# Nanobody design against a PemK/MazF toxin

The target is a type II toxin-antitoxin system PemK/MazF family toxin from Clostridium botulinum.

Target sequence: MADIKDIYIVRIYYEDKIEKAKNRPIIIINKNVTDKETSYTISEITSAKPKDPPRHFDKFKEPIVKWKEAGLDKMSFVKVNKLYKIPSNKLYKKIGVMTDEDFDKVINRIVKQHF

Starting nanobody, numbered sequentially along the chain: QVQLQESGGGLVQAGGSLRLSCAASGSSFFILGSGWYRQAPGKEREFVAGITWTDRTNYADSVKGRFTISRDNAKNTVYLQMNSLKPEDTAVYYCAVLAIILGASLGDELPPETYWGQGTQVTVSS

Predicted structure:
């Protein structure tokens, strides 16, 4: 059972490499419940810091300032340039909850890119 | 697709008030943020006020303290309360909504897109 601001690990199985899985931390931005299914709007989390000098896509990395409180084991960033829809059965493990302050910054960063 | 219906514009005396509304409707969607822009004749469209899903607000300096943006999530509606109106506020006001369309296909990227209303005229007489 997942809620907005939860941080989850999703496990991705590559079809051509069925025994390989890739764990990806993600932030839940919205929960969508229909009569057919429950799905989530998410963005990916990365520990890959912006480069110096920054690369083009580094401008889309929003820091999670209170990463320890959120359950992460190192300084991490939300990749705010892409949002995805995933089914509830892709959520593998809850690792924490993002603070309200960091979550507000994530939403604001997404909105500012388009306004 | 998302359709926006603006209302609440009109003619008002300086010092008066108006409340603009913008209701969003359409297929399954999620609103990340909403805002108001305005355009006076011969001028470029300018930002007036914005509000995010987390209720963070932003205002143009020219309207701070006089205008208040708010939203009603249950009605998918954003409001602009305009007080202490001045002739300089005369413009066509446009609602803008940043939304994602919730498709049927899982795993798909959900690109946010900006939707615009048709505009509503606000005229402030001296």
């Amino acid at each position: 059972m997942a809620d907005i601001k939860d941080i989850y690990i999703v496990r991705i199985y590559y079809e051509d490499k069925i025994e390989k899985a890739k764990n990806r931390p993600i932030i839940i931005i919205n929960k969508n419940v229909t009569d057919k299914e429950t799905s989530y709007t998410i963005s990916e989390i990365t520990s890959a810091k912006p480069k110096d000098p920054p690369r083009h896509f580094d401008k889309f990395k929003e820091p999670i300032v209170k990463w320890k409180e959120a359950g992460l084991d190192k300084m991490s960033f939300v990749k705010v340039n892409k949002l995805y829809k995933i089914p509830s059965n892709k959520l593998y493990k809850k690792i924490g909850v993002m603070t309200d302050e960091d979550f507000d910054k994530v939403i604001n960063r997404i909105v500012k890119q388009h306004f | 697709q998302v359709q926006l219906q603006e209302s609440g514009g009109g003619l008002v005396q300086a010092g008066g008030s108006l409340r603009l509304s913008c209701a969003a409707s359409g297929s399954s969607f999620f609103i990340l943020g909403s805002g108001w822009y305005r355009q006076a004749p011969g001028k470029e469209r300018e930002f007036v006020a914005g509000i995010t899903w987390t209720d963070r607000t932003n205002y143009a300096d020219s309207v701070k303290g006089r205008f208040t943006i708010s939203r009603d999530n249950a009605k998918n509606t954003v409001y602009l309360q305009m007080n202490s109106l001045k002739p300089e506020d005369t413009a066509v006001y446009y609602c803008a909504v940043l939304a994602i369309i919730l498709g049927a296909s899982l795993g798909d990227e959900l690109p946010p897109e900006t939707y615009w209303g048709q505009g509503t005229q606000v005229t402030v007489s001296s």

All structures and binding outcomes here are computer predictions, not measurements.

1. The first candidate makes two replacements in the binder, S to G at position 28 (CDR1) and L to R at position 102 (CDR3). S28 grazes target N32, and L102 packs against it. The binder is predicted to bind far worse. R102 hydrogen-bonds to N32, G28 has no stable contact, and binder I100 leaves target T41. The new bond may be poor compensation for lost packing, though either replacement could be responsible. The starting design remains the current lead.

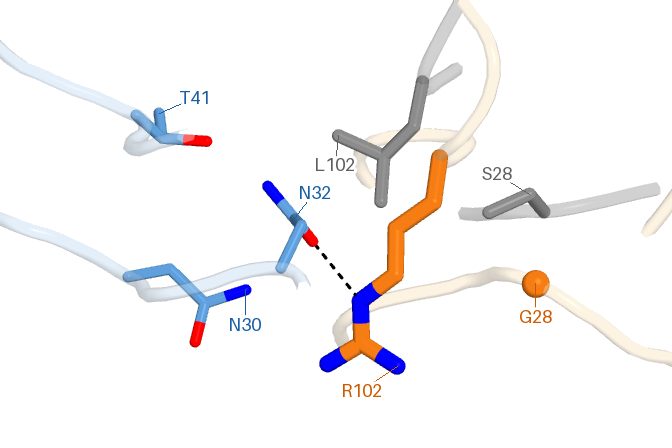
L to R at 102 and S to G at 28 near target N30, N32 and T41, with old side chains gray, new ones orange and target residues blue. Throughout, dashed lines are the polar contacts of just the one model drawn; the text follows the consensus of the predictions, so the two can differ.

2. Next come I to V at position 100 and S to G at position 105, both in CDR3. I100 packs against target T41, while S105 brushes target K85. Predicted affinity is higher than the current lead's. V100 only skims target L83, and G105 still brushes K85. Binder F30 gains target I29, while binder L106 leaves K85. Smaller residues may let the loop settle more easily, but the contacts offer no clear explanation. This candidate becomes the current lead.

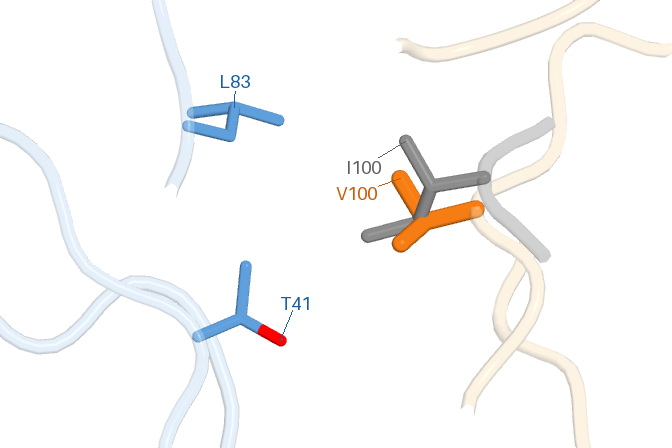
I to V at 100, with target T41 and L83.

3. This candidate has L to E at position 32 (CDR1) and L to I at position 110 (CDR3). L32 lightly touches target I29, L83, I107, I110 and V111. L110 packs against target T41, L83, Y84 and K85 and shares a backbone hydrogen bond with L83. The computed outcome is a large loss of binding, with no reliable docking arrangement. A charge facing hydrophobic residues could be costly, as could branching next to a paired backbone. Neither replacement is kept.

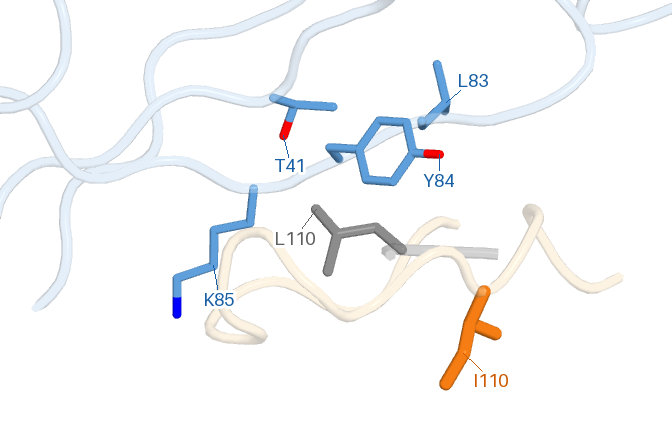
L to I at 110, laid onto the earlier design's pose, with target T41, L83, Y84 and K85.

4. In CDR3, we consider L to I at position 98 and G to D at position 105. L98 rests on target V111, H114 and F115, and G105 brushes target K85. Modelled affinity is diminished. I98 loses V111 and D105 has no lasting contact, although binder Y37 reaches F115 and binder L102 and L106 engage K85. Leucine's shape may suit this helix end better, but the aspartate could also contribute. The current lead stays.

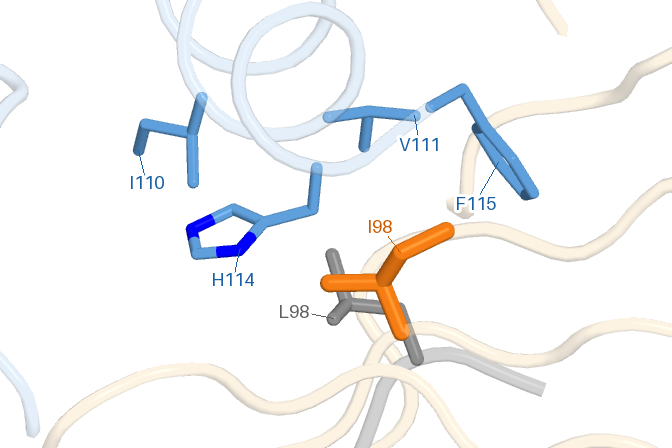
L to I at 98, with target I110, V111, H114 and F115.

5. The replacements are G to W at positions 103 and 107 in CDR3. Both glycines hydrogen-bond to target K85 through their backbones. Should both be made, recognition of the target is expected to deteriorate sharply. W103 loses its bond, while W107 keeps its own and packs against target V10, I12 and I86. Despite that added packing, large rings may strain a loop that favors glycine's flexibility. Both are dropped.

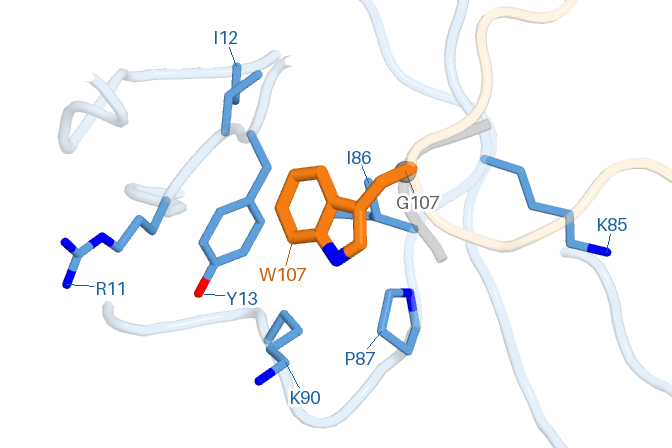
G to W at 107, with target R11, I12, Y13, K85, I86, P87 and K90.

6. Here T to V at position 52 (CDR2) accompanies L to I at position 98. T52 touches target V111, and L98 touches target V111, H114 and F115. The prediction is that this binder binds worse. I98 keeps its partners and V52 adds target I107, but binder T54 loses its packing and hydrogen bond with target D104. Both candidates carrying I98 fall behind, which casts suspicion on it, although a disturbed CDR2 may also matter. The current lead is unchanged.

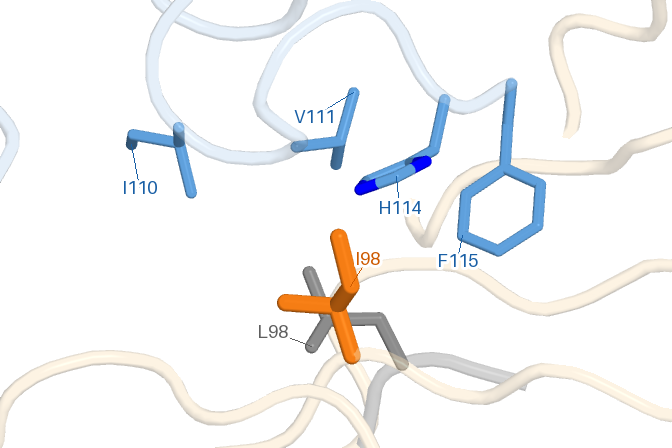
L to I at 98, shown with target I110, V111, H114 and F115.

7. Now CDR3 receives A to S at position 104 and T to R at position 114. A104 grazes target K85, and T114 packs against target F115. Predicted affinity is about the same as the current lead's. S104 makes no persistent contact, while R114 still meets F115. The hydrocarbon stretch of arginine can probably stand in for threonine here. Neither is adopted.

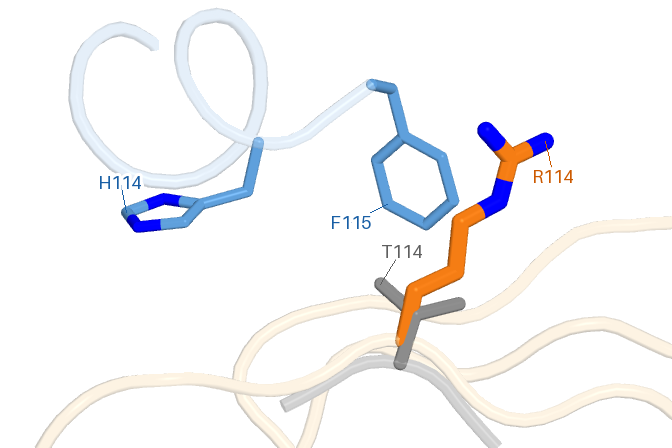
T to R at 114, with target H114 and F115.

8. This candidate carries L to W at position 32 and V to W at position 100. L32 skims the target's hydrophobic patch around I29, L83 and I107, and V100 skims target L83. The modelled outcome is a severe loss of binding, and no dependable pose emerges. Light contact need not mean spare room, and either tryptophan may crowd the interface. Both candidates altering L32 fare badly, though neither tests it alone. The current lead stands.

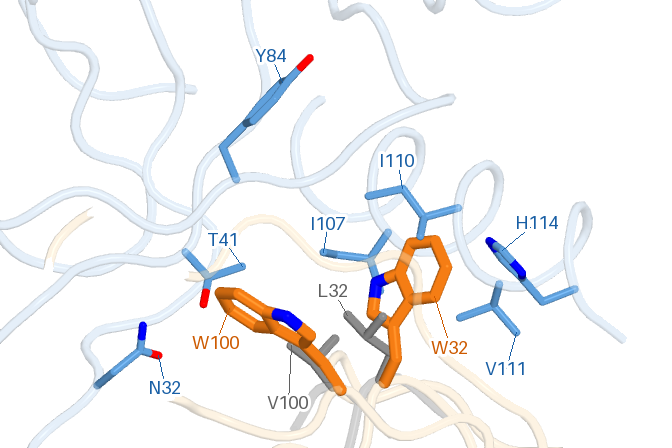
L to W at 32 and V to W at 100, laid onto the earlier design's pose, with target N32, T41, Y84, I107, I110, V111 and H114.

9. Next are R to S at position 56 (CDR2) and D to R at position 108 (CDR3). R56 packs against target D104 and N108 and forms a salt bridge with D104. Binder D108 pairs its backbone with that of target K85. Computed affinity is essentially retained. S56 hydrogen-bonds to target N108, and R108 preserves the backbone pairing. The salt bridge appears dispensable, and a main-chain bond can survive a reversal of side-chain charge. The current lead is kept.

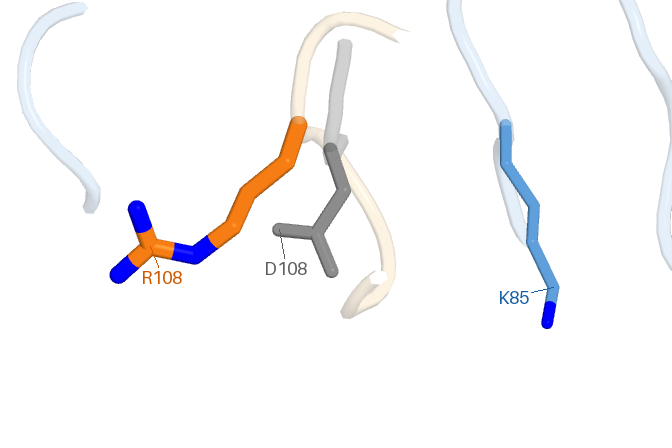
D to R at 108, with target K85.

10. We turn to T to K at position 52 and G to E at position 107. T52 contacts target V111, and G107 bonds to the backbone of target K85. With these replacements, recognition is predicted to deteriorate greatly. K52 spreads across target I107, N108 and V111, while E107 keeps the backbone bond and adds a salt bridge to target K90. However, binder T54 loses target F103 and D104. As in candidate 6, altering position 52 may unseat T54. The pair is discarded.

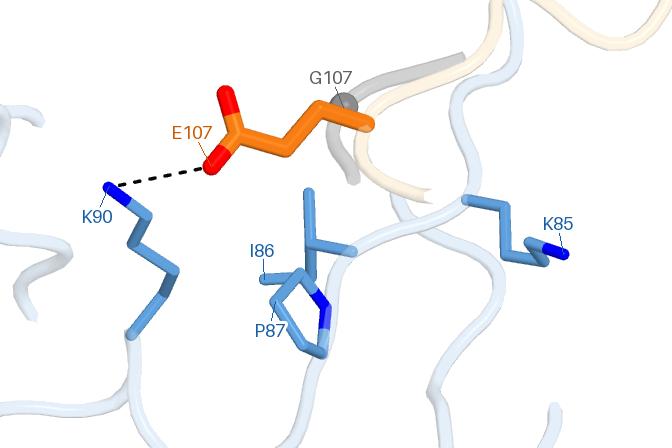
G to E at 107, with target K85, I86, P87 and K90.

11. The CDR3 replacements are G to P at position 105 and D to E at position 108. G105 brushes target K85, and D108 pairs with its backbone. The binder is expected to bind about as well as before. Both interactions persist, and the backbones of binder L102 and A104 gain hydrogen bonds to K85. Tolerance of proline suggests that position 105 needs little flexibility. Neither replacement goes forward.

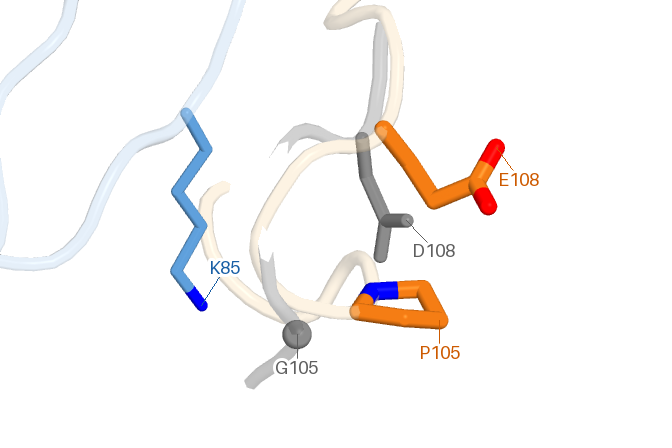
D to E at 108 and G to P at 105, with target K85.

12. This candidate combines F to I at position 30 (CDR1) with T to I at position 52. F30 lies against target I29 and N30, and T52 against target V111. Predicted affinity is far lower than the current lead's. The binder shifts, bringing I30 to target K85 and extending I52 to target F115. Binder T54 again loses target F103 and D104. This recurring loss points to position 52, though removing the ring at 30 may also drive the shift. The current lead holds.

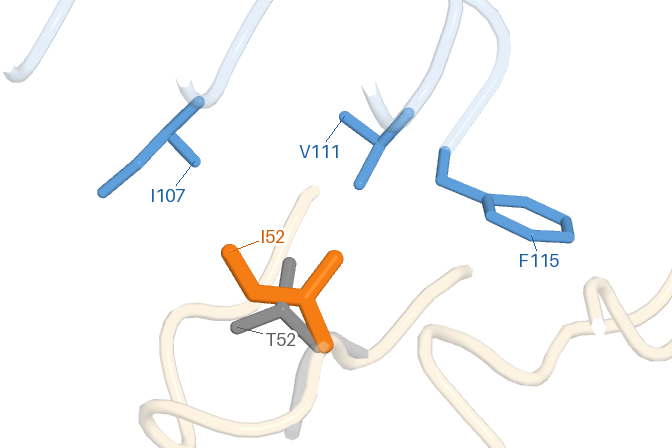
T to I at 52, with the old binder laid onto the new pose, beside target I107, V111 and F115.

13. Late in CDR3 come P to E at position 111 and T to V at position 114. P111 has no regular contact, and T114 packs against target F115. The predicted outcome is a gain in binding. E111 likewise makes no steady contact, but V114 meets both target H114 and F115, and binder framework residue Y37 joins it on F115. A methyl in place of a hydroxyl plausibly suits these rings, although removing proline may also help the loop. This becomes the current lead.

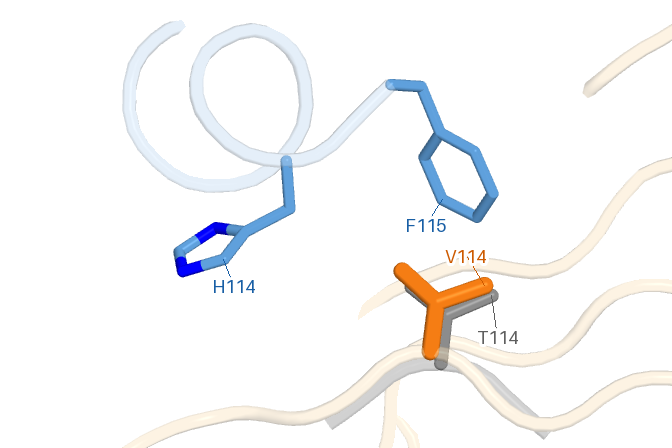
T to V at 114, with target H114 and F115.

14. In CDR2, the replacements are W to I at position 53 and N to D at position 58. W53 packs against target I4, N30 and I107 and hydrogen-bonds to the backbone of target I29. N58 has no stable partner. Modelled affinity is improved. I53 keeps only I107, binder T52 moves from target V111 to I107, and D58 forms a salt bridge with target K112. The charge pair, relief from bulk, or both may explain the gain. This candidate is now the current lead.

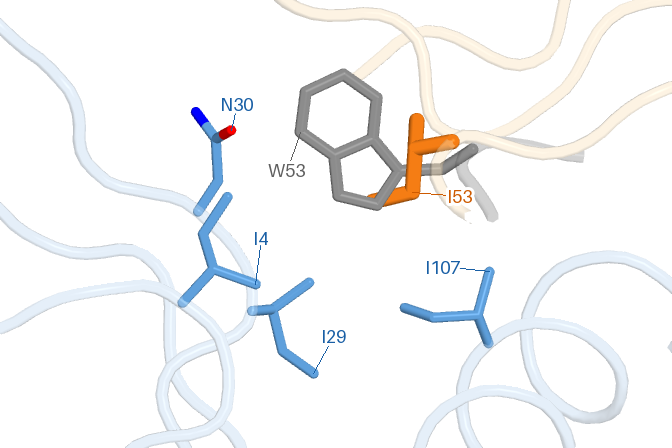
W to I at 53, with target I4, I29, N30 and I107.

15. We now take I to S at position 53 with D to E at position 108. I53 packs against target I107, and D108 pairs with the backbone of target K85. Should both be made, predicted recognition continues largely unaltered. S53 only grazes target I107 and binder T52 loses it, while E108 keeps the pairing. Packing from position 53 seems to contribute little. The current lead stays.

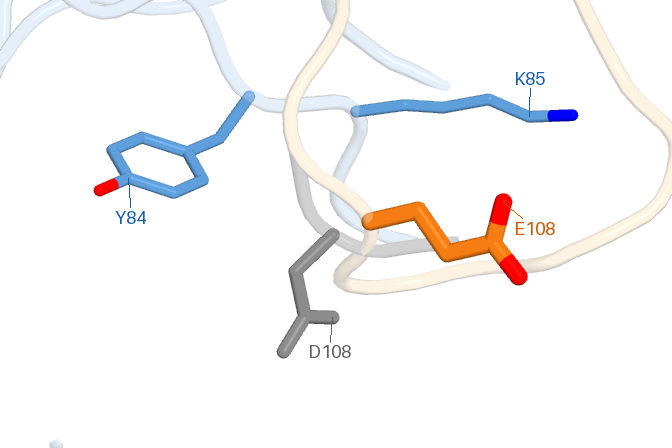
D to E at 108, with target Y84 and K85.

16. Here I to S at position 53 comes with T to S at position 54. Both old residues touch target I107, and T54 also packs against target F103 and D104 and hydrogen-bonds to D104. The binder is predicted to bind about the same. Contact with I107 fades, but S54 keeps F103, D104 and the hydrogen bond. The hydroxyl at 54 probably matters more than the methyl. Neither replacement is retained.

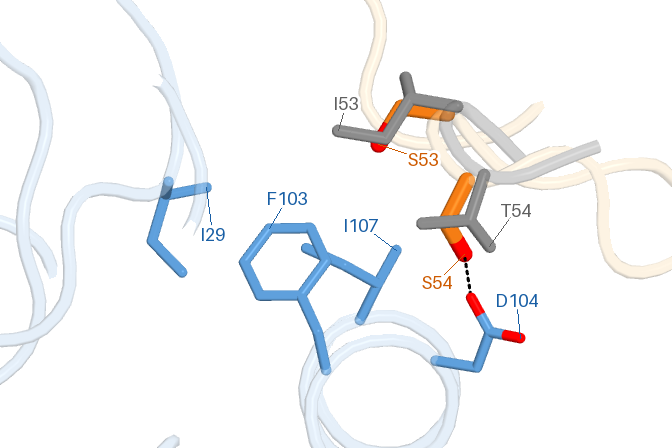
T to S at 54 and I to S at 53, with target I29, F103, D104 and I107.

17. This candidate has R to Y at position 56 and G to D at position 107. In the current lead, R56 packs against target N108, and G107 just touches target K85. Computed affinity is about the same. Y56 meets target D104 and N108, while D107 bonds to the K85 backbone and forms a salt bridge with target K90. Binder T54 loses its packing on D104, and binder D58 its bridge to target K112, so gains and losses may cancel. Evidently position 107 need not be glycine in this setting. The current lead is unchanged.

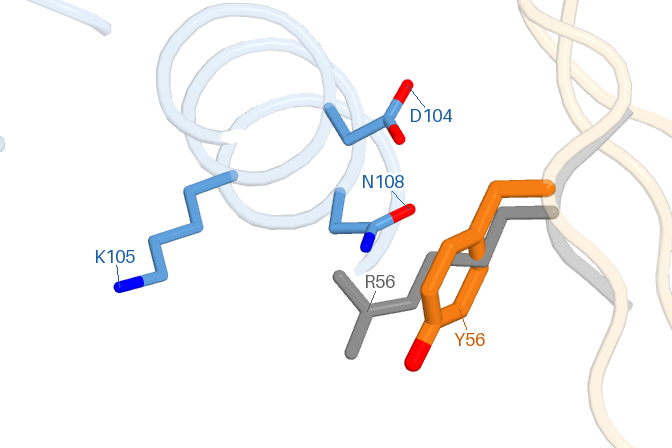
R to Y at 56, with target D104, K105 and N108.

The best design is candidate 14, which has a confidently modelled interface and is predicted to bind far better than the start. It carries W to I at 53, N to D at 58, I to V at 100, S to G at 105, P to E at 111 and T to V at 114.

Final sequence: QVQLQESGGGLVQAGGSLRLSCAASGSSFFILGSGWYRQAPGKEREFVAGITITDRTDYADSVKGRFTISRDNAKNTVYLQMNSLKPEDTAVYYCAVLAVILGAGLGDELEPEVYWGQGTQVTVSS

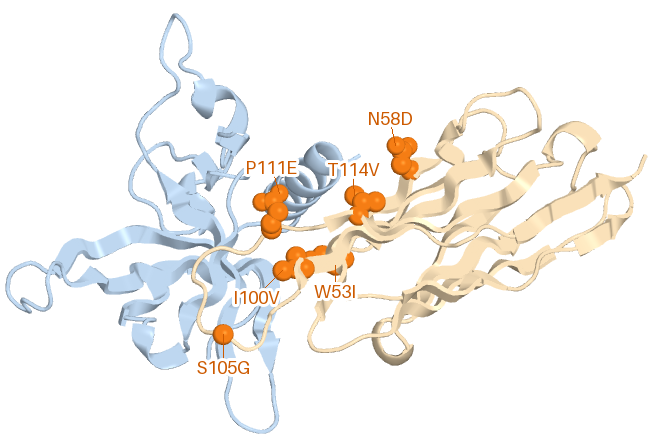
The final complex, with the target pale blue, the binder pale orange and side chains that differ from the start as orange spheres.

The predictions favor a binder that grips both the target's L83 to K85 strand and its C-terminal helix. Along the strand, binder positions 108 and 110 supply backbone hydrogen bonds, with leucine packing at 110 and either charge tolerated at 108. Around target H114 and F115, the favored surface is largely hydrophobic, made of binder Y37, A96, L98, P112 and V114. Further up the helix, the predictions favor threonine at binder position 52, a small hydroxyl side chain at 54 facing target D104, and possibly an acid at 58 facing target K112. Binder positions 53 and 56 are permissive, while F30 and L102 are best kept against target N30 and N32.

Because the replacements come in pairs, individual blame remains uncertain. Still, the predictions argue against charge or bulk at binder position 32, isoleucine at 30, 98 or 110, arginine at 102, tryptophan at 100, 103 or 107, and changes at 52 that pull T54 away from target D104.